Designing a minibinder against Thiamine S protein

The target is Thiamine S protein from Methanomicrobiaceae.

Target sequence: MRIKIKFYARFQEYFGSEIIKEIDNNSTDTLKSIAKSVTEDNPEGQAFIFDDAGNFYDYVILMKNGERIYSDDADEISAEDGDEIRIFPPVSGG

Starting binder sequence: ETEILRLYKAYMDKVENGGLSNEEKLRALQRLIYRLFSLFDKLRKSGLAPEEMERVEDDFAKDANKAMVMAERARARIARENQ

Structure prediction before any mutation:
């Protein structure tokens, strides 16, 4: 199973623009577990994405294949082959 | 040309050519980013054909990224000005 993770704006400085993750086709990995896996080697950057409980901060913007995903749902959404996950930093102002 | 790209270009013309202070640029870029996400959500819910939706997604990702980078740069410049 091949998953593409794209990072935007300042997250690119920590993780680059794109990571390709290969996992077992029998995997039950969620969007959250995959995002943790690809960010674990950079704890400074990871700390901007996940809180102390290991959950996405509400202000982090997540998309799966163009669909906005909210932090509450990220534990329940399984990865599928060919998925494209986009992770943006918070938007302030407005 | 998508509505996303059209919105982006309107703001960027002002940011690049409007003689704005760094603080004014930051506010304009923050408003642009908010509006890009809002417009994207509206378009995604509007039932566009898959090919058109793909173009909207591509423009949104590129334009939001550049607006966010430029907002970060403006914020850094403001911080230096206030030292």
């Amino acid at each position: 199973m091949r998953i593409k993770i794209k990072f935007y704006a300042r997250f690119q400085e920590y993780f680059g623009s794109e990571i390709i993750k290969e996992i077992d086709n029998n995997s039950t990995d969620t969007l959250k577990s995959i995002a943790k896996s690809v960010t674990e080697d950079n704890p400074e950057g990871q700390a901007f994405i996940f809180d102390d409980a290991g959950n996405f901060y509400d202000y982090v913007i997540l998309m799966k294949n163009g669909e906005r995903i909210y932090s509450d749902d990220a534990d329940e959404i399984s990865a599928e082959d060919g998925d494209e996950i986009r992770i943006f930093p918070p938007v302030s102002g407005g | 040309e998508t509505e996303i790209l059209r919105l982006y270009k309107a703001y960027m013309d002002k940011v690049e050519n409007g003689g704005l202070s760094n603080e004014e640029k930051l506010r304009a870029l923050q408003r642009l980013i908010y509006r890009l996400f809002s417009l994207f959500d509206k378009l995604r819910k509007s039932g566009l054909a898959p090919e058109e939706m793909e173009r909207v997604e591509d423009d949104f990702a590129k334009d939001a990224n550049k607006a966010m980078v430029m907002a970060e740069r403006a914020r850094a410049r403001i911080a230096r000005e206030n030292q």

All structures and outcomes here are computed rather than measured, with each replacement judged from a predicted interface.

Problem. The first round changes the binder's R to Q at position 44, N to V at position 65 and E to A at position 72. The original side chains hydrogen-bond to the target backbone at G66, A9 and R10, respectively. What happens?

Solution. The result is a large predicted loss, with no reliable docking. Losing those hydrogen bonds may be responsible, but the replacements cannot be judged separately.

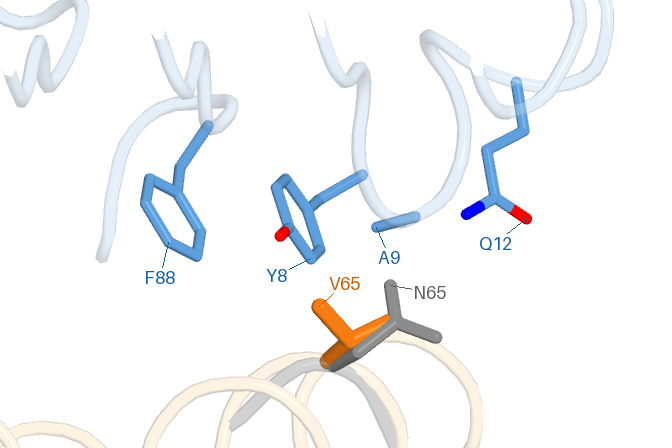
N to V at position 65 is overlaid on the earlier pose, with the old side chain gray, the new orange, and target Y8, A9, Q12 and F88 blue. Each close-up shows one of several predicted models, with close polar atoms joined by dashes; only those that persist from model to model count as bonds in the text.

Problem. Binder F37 rests against target I61, M63 and F88, while binder N65 meets target Y8 and A9. How do F to I at position 37 and N to T at position 65 fare?

Solution. They are predicted to diminish binding sharply, and the pose becomes uncertain. The shorter, branched side chains may fail to reach their partners.

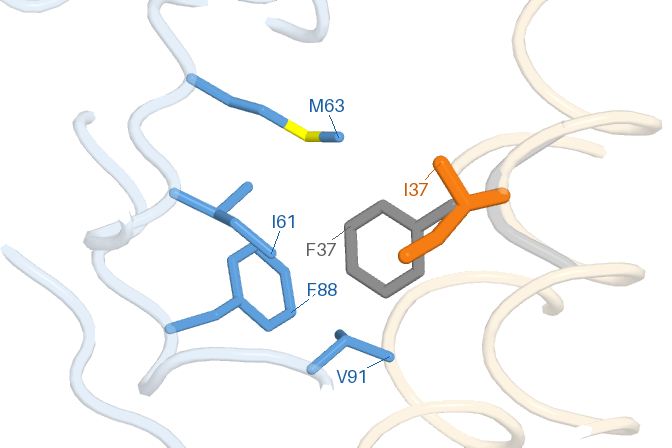
F to I at position 37 is overlaid on the earlier pose beside target I61, M63 and F88.

Problem. Binder L5, in helix 1, has no lasting target contact. What does L to D at position 5 do?

Solution. It brings a predicted loss and an unsettled pose. Contacts do not explain this, though aspartate might destabilize the binder's fold.

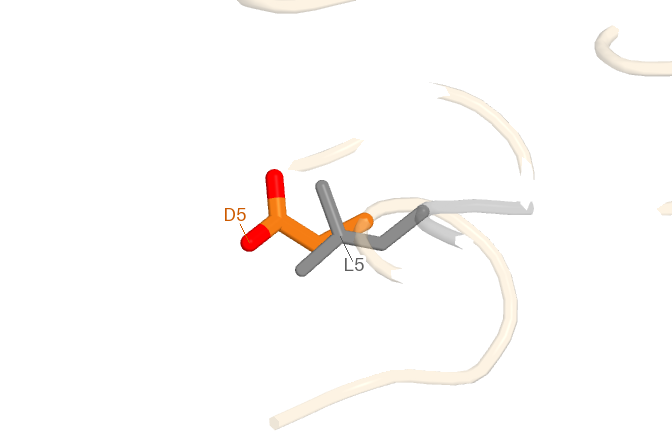
L to D at position 5 is shown with no target residue nearby.

Problem. Binder E57, in helix 3, lacks a steady partner on the target. What follows from E to S at position 57?

Solution. A large predicted gain makes this the running best. Serine hydrogen-bonds to target R86, suggesting that a short polar group fits here better than a long acidic one.

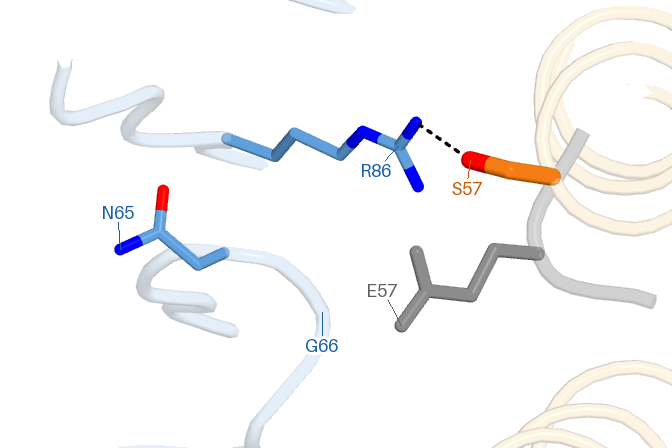
E to S at position 57 appears with target N65, G66 and R86.

Problem. Binder E72 now holds target R10 through both a backbone hydrogen bond and a salt bridge. What about E to R at position 72?

Solution. Predicted binding falls steeply, leaving no dependable pose. Arginine probably turns attraction to target R10 into repulsion.

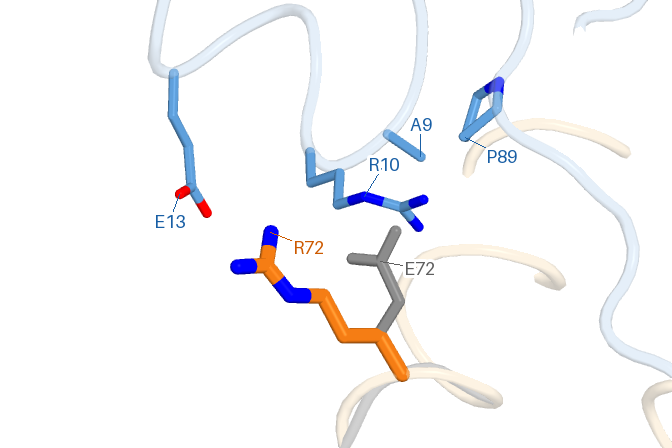
E to R at position 72 is overlaid on the earlier pose near target R10 and E13.

Problem. Binder S57 bonds to target R86, and binder N65 to the backbone of target A9. What comes of S to Y at position 57 with N to K at position 65?

Solution. This round gives a large predicted loss, with the binder's placement unclear. Either larger side chain could crowd a close polar contact.

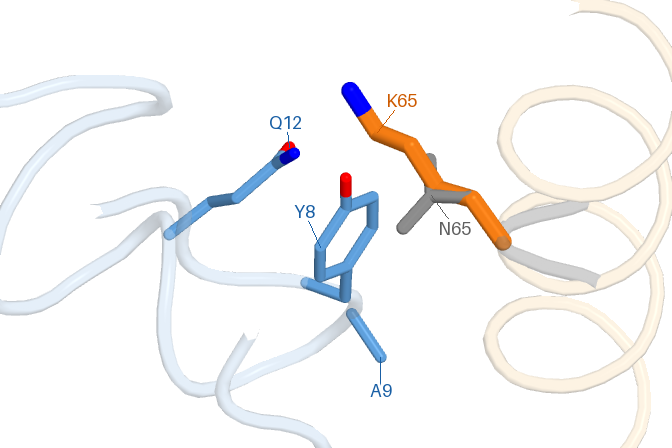
N to K at position 65 is overlaid on the earlier pose near target Y8, A9 and Q12.

Problem. Binder F40 touches target M63 and G66, binder R44 meets target G66 and E67, and binder R75 grazes target S92 and G93. How do F to L at position 40, R to I at position 44 and R to W at position 75 fare?

Solution. Together they are predicted to diminish binding greatly, and no clear arrangement emerges. One possible cause is that isoleucine cannot reproduce arginine's hydrogen bond to the target backbone.

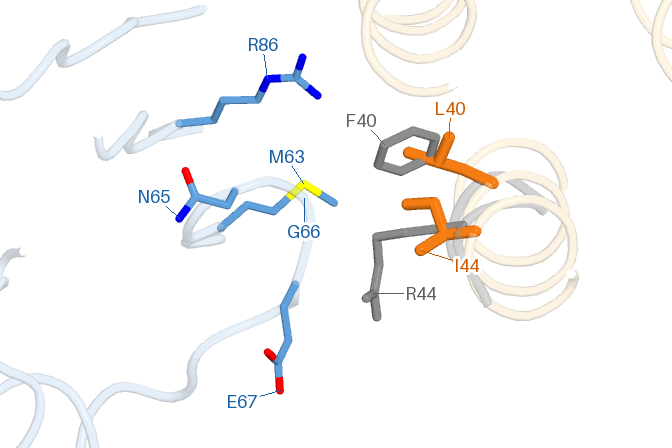
R to I at position 44 and F to L at position 40 are overlaid on the earlier pose near target M63, G66 and E67.

Problem. Binder N65 lies against target Y8 and bonds to the backbone of target A9. What does N to D at position 65 do alone?

Solution. It causes a large predicted loss, without a trustworthy pose. Aspartate is similar in size, so the likely trouble is its charge or its lack of a hydrogen-bond donor.

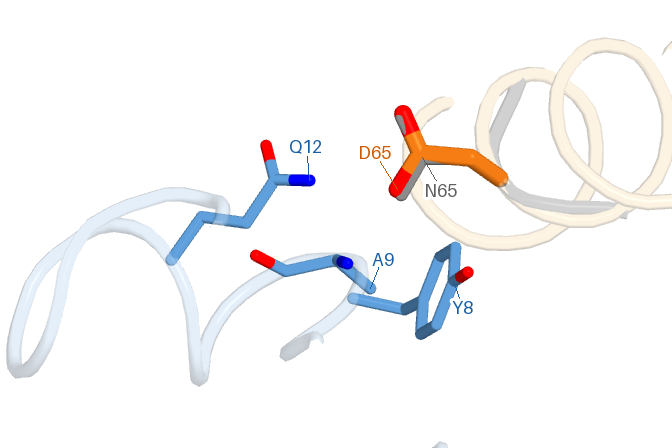
N to D at position 65 is overlaid on the earlier pose beside target Y8, A9 and Q12.

Problem. Binder S57 bonds to target R86, and binder M68 nestles among target A9, F88 and P89. What follows from S to Q at position 57 with M to W at position 68?

Solution. The predicted loss is large and the docking uncertain. Glutamine may be too long, or tryptophan too bulky for the space flexible methionine fills.

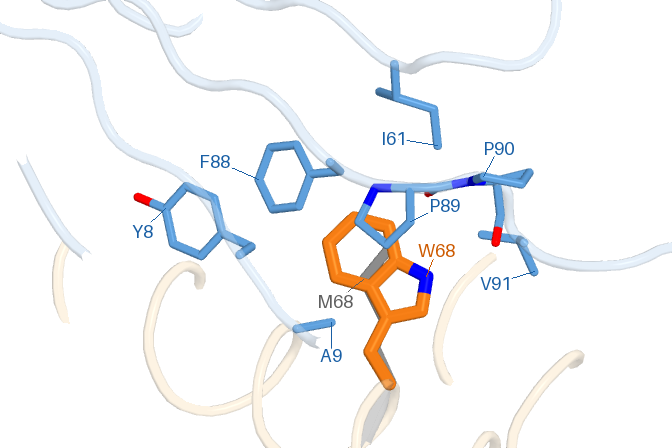
M to W at position 68 is overlaid on the earlier pose near target A9, F88 and P89.

Problem. Binder F37, in helix 2, covers the target's hydrophobic I61, M63 and F88. How does F to W at position 37 fare?

Solution. It is predicted to diminish binding severely, with no convincing pose. This patch seems to need a particular shape as well as aromatic character.

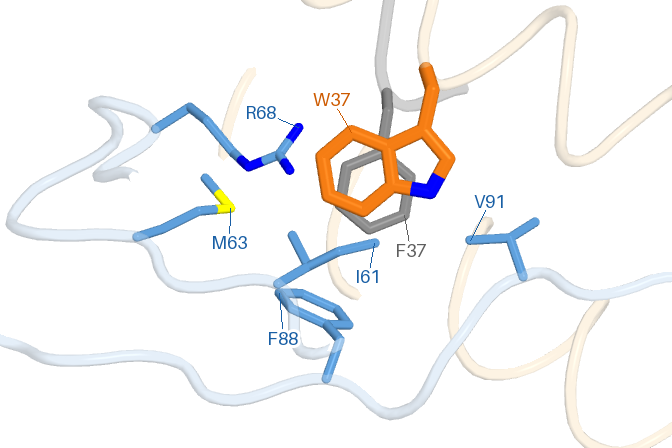
F to W at position 37 appears with target I61, M63 and F88.

Problem. Binder F37 covers that same patch, while binder R44 reaches target G66 and E67. What about F to L at position 37 with R to Y at position 44?

Solution. A large predicted loss follows, and the interface is unresolved. Leucine may underfill the patch, or tyrosine may miss arginine's backbone bond.

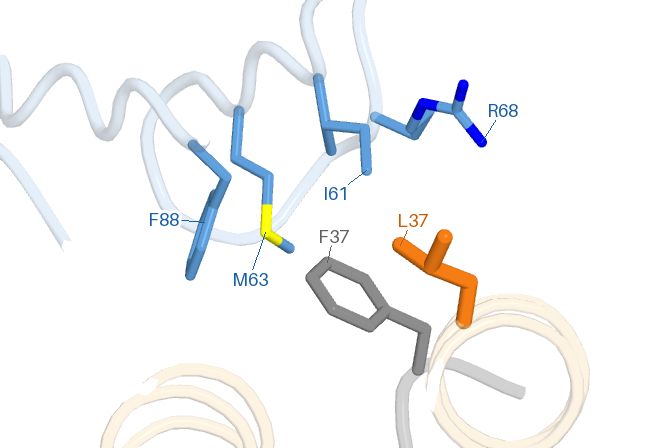
F to L at position 37 appears with target I61, M63 and F88.

Problem. Binder I33 touches target V91, binder A64 has no steady target partner, and binder E72 pairs with target R10. What comes of I to L at position 33, A to L at position 64 and E to Q at position 72?

Solution. The round yields a large predicted loss. Binder L33 still touches target V91, binder L64 reaches target F88, and binder Q72 keeps the backbone bond without the salt bridge. Meanwhile, binder F37 loses target M63 and F88, and binder R44 loses its backbone bond. The missing charge or a shifted fit could be responsible.

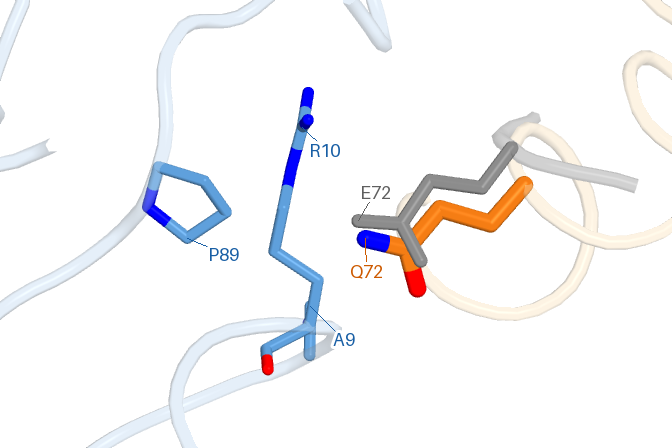
E to Q at position 72 appears with target A9, R10 and P89.

Problem. Binder F40 lies against target M63 and G66, while binder K66 has no regular target contact. How do F to Y at position 40 and K to G at position 66 fare?

Solution. They are predicted to boost binding, and both join the running best. Tyrosine keeps the packing and hydrogen-bonds to the backbone of target G66, while binder R44 gains a salt bridge with target E67. The hydroxyl plausibly helps, though neither replacement is tested alone.

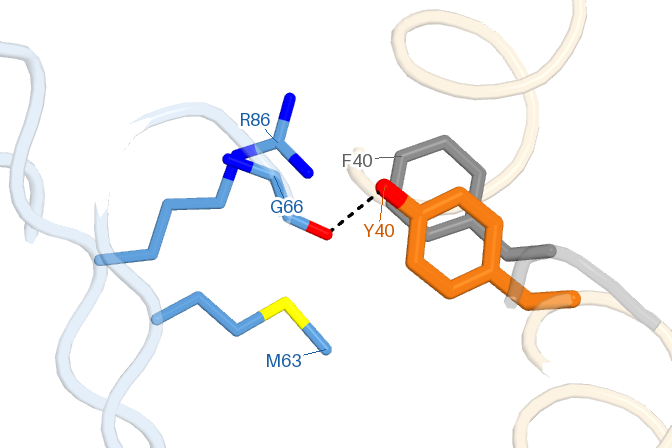
F to Y at position 40 appears with target M63, G66 and R86.

Problem. Binder S57 bonds to target R86, and binder E72 to the backbone of target R10. What follows from S to T at position 57 with E to M at position 72?

Solution. Predicted binding drops sharply, and placement becomes unreliable. Methionine cannot match glutamate's polar contacts, and threonine's extra methyl may also interfere.

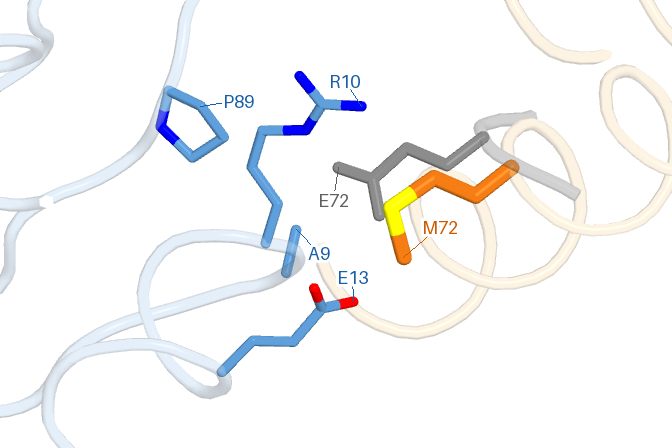
E to M at position 72 appears with target A9, R10 and E13.

Problem. Binder A61 touches target Y8, whereas binder Y11 and A74 make no sustained target contact. What comes of Y to D at position 11, A to D at position 61 and A to V at position 74?

Solution. A predicted gain carries all three into the running best. Binder D61 forms salt bridges with target K6 and R86 and a hydrogen bond with target Y8. Binder Y40 leaves target M63 and shifts its hydrogen bond to target R86. Matching this positive patch probably helps, although the other replacements may contribute.

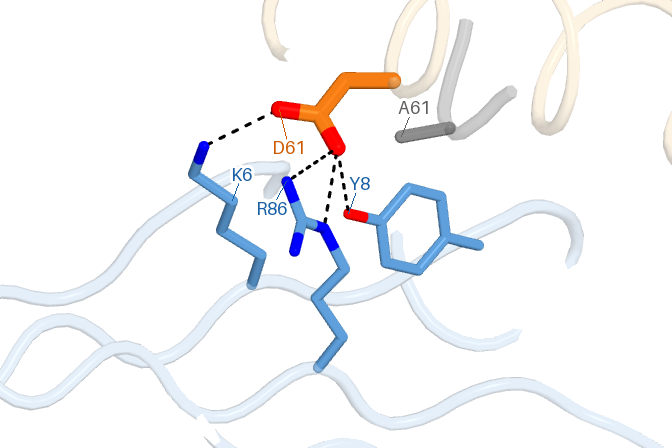
A to D at position 61 appears with target K6, Y8 and R86.

Problem. Binder Y40 bonds to target R86, and binder D61 engages target K6, Y8 and R86. What about Y to W at position 40 with D to I at position 61?

Solution. The pair brings a large predicted loss and no settled pose. Removing the hydroxyl and carboxylate likely leaves the target's positive patch poorly partnered.

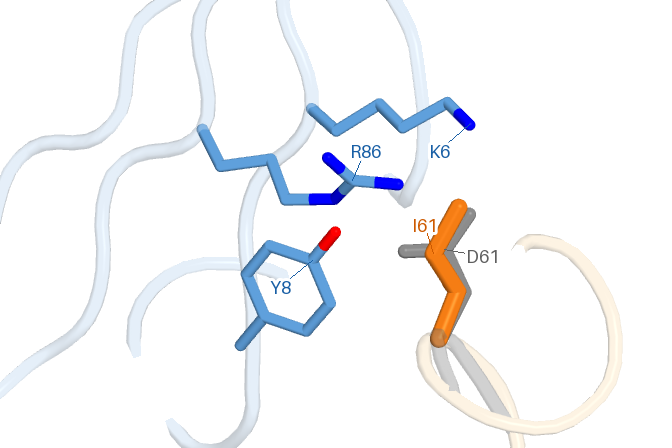
D to I at position 61 is overlaid on the earlier pose near target K6, Y8 and R86.

The overall best design, a large predicted gain over the start, carries D11, Y40, S57, D61, G66 and V74 and has a confidently modelled interface.

Final binder sequence: ETEILRLYKADMDKVENGGLSNEEKLRALQRLIYRLFSLYDKLRKSGLAPEEMERVSDDFDKDANGAMVMAERVRARIARENQ

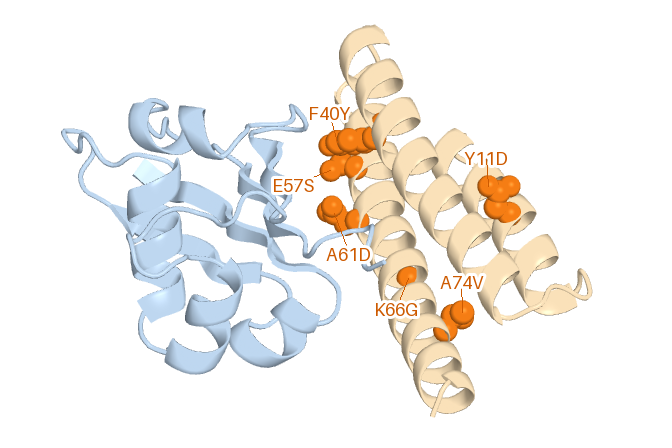
The final complex shows the target in pale blue and the binder in pale orange, with side chains that differ from the start as orange spheres.

The predictions favor a hydrophobic center on binder helices 2 and 3, where F37, F60 and M68 together cover target I61, M63, F88 and P89. Around it, they favor binder R44, N65 and E72 hydrogen-bonding to the target backbone, with E72 also pairing with the charge of target R10. Facing target K6 and R86, they favor a small serine at binder position 57 and, on evidence from combined replacements, tyrosine at 40 and aspartate at 61. They argue against resizing binder F37, placing aspartate at 5 or 65, or reversing the charge at 72, and less directly against enlarging positions 57 and 68.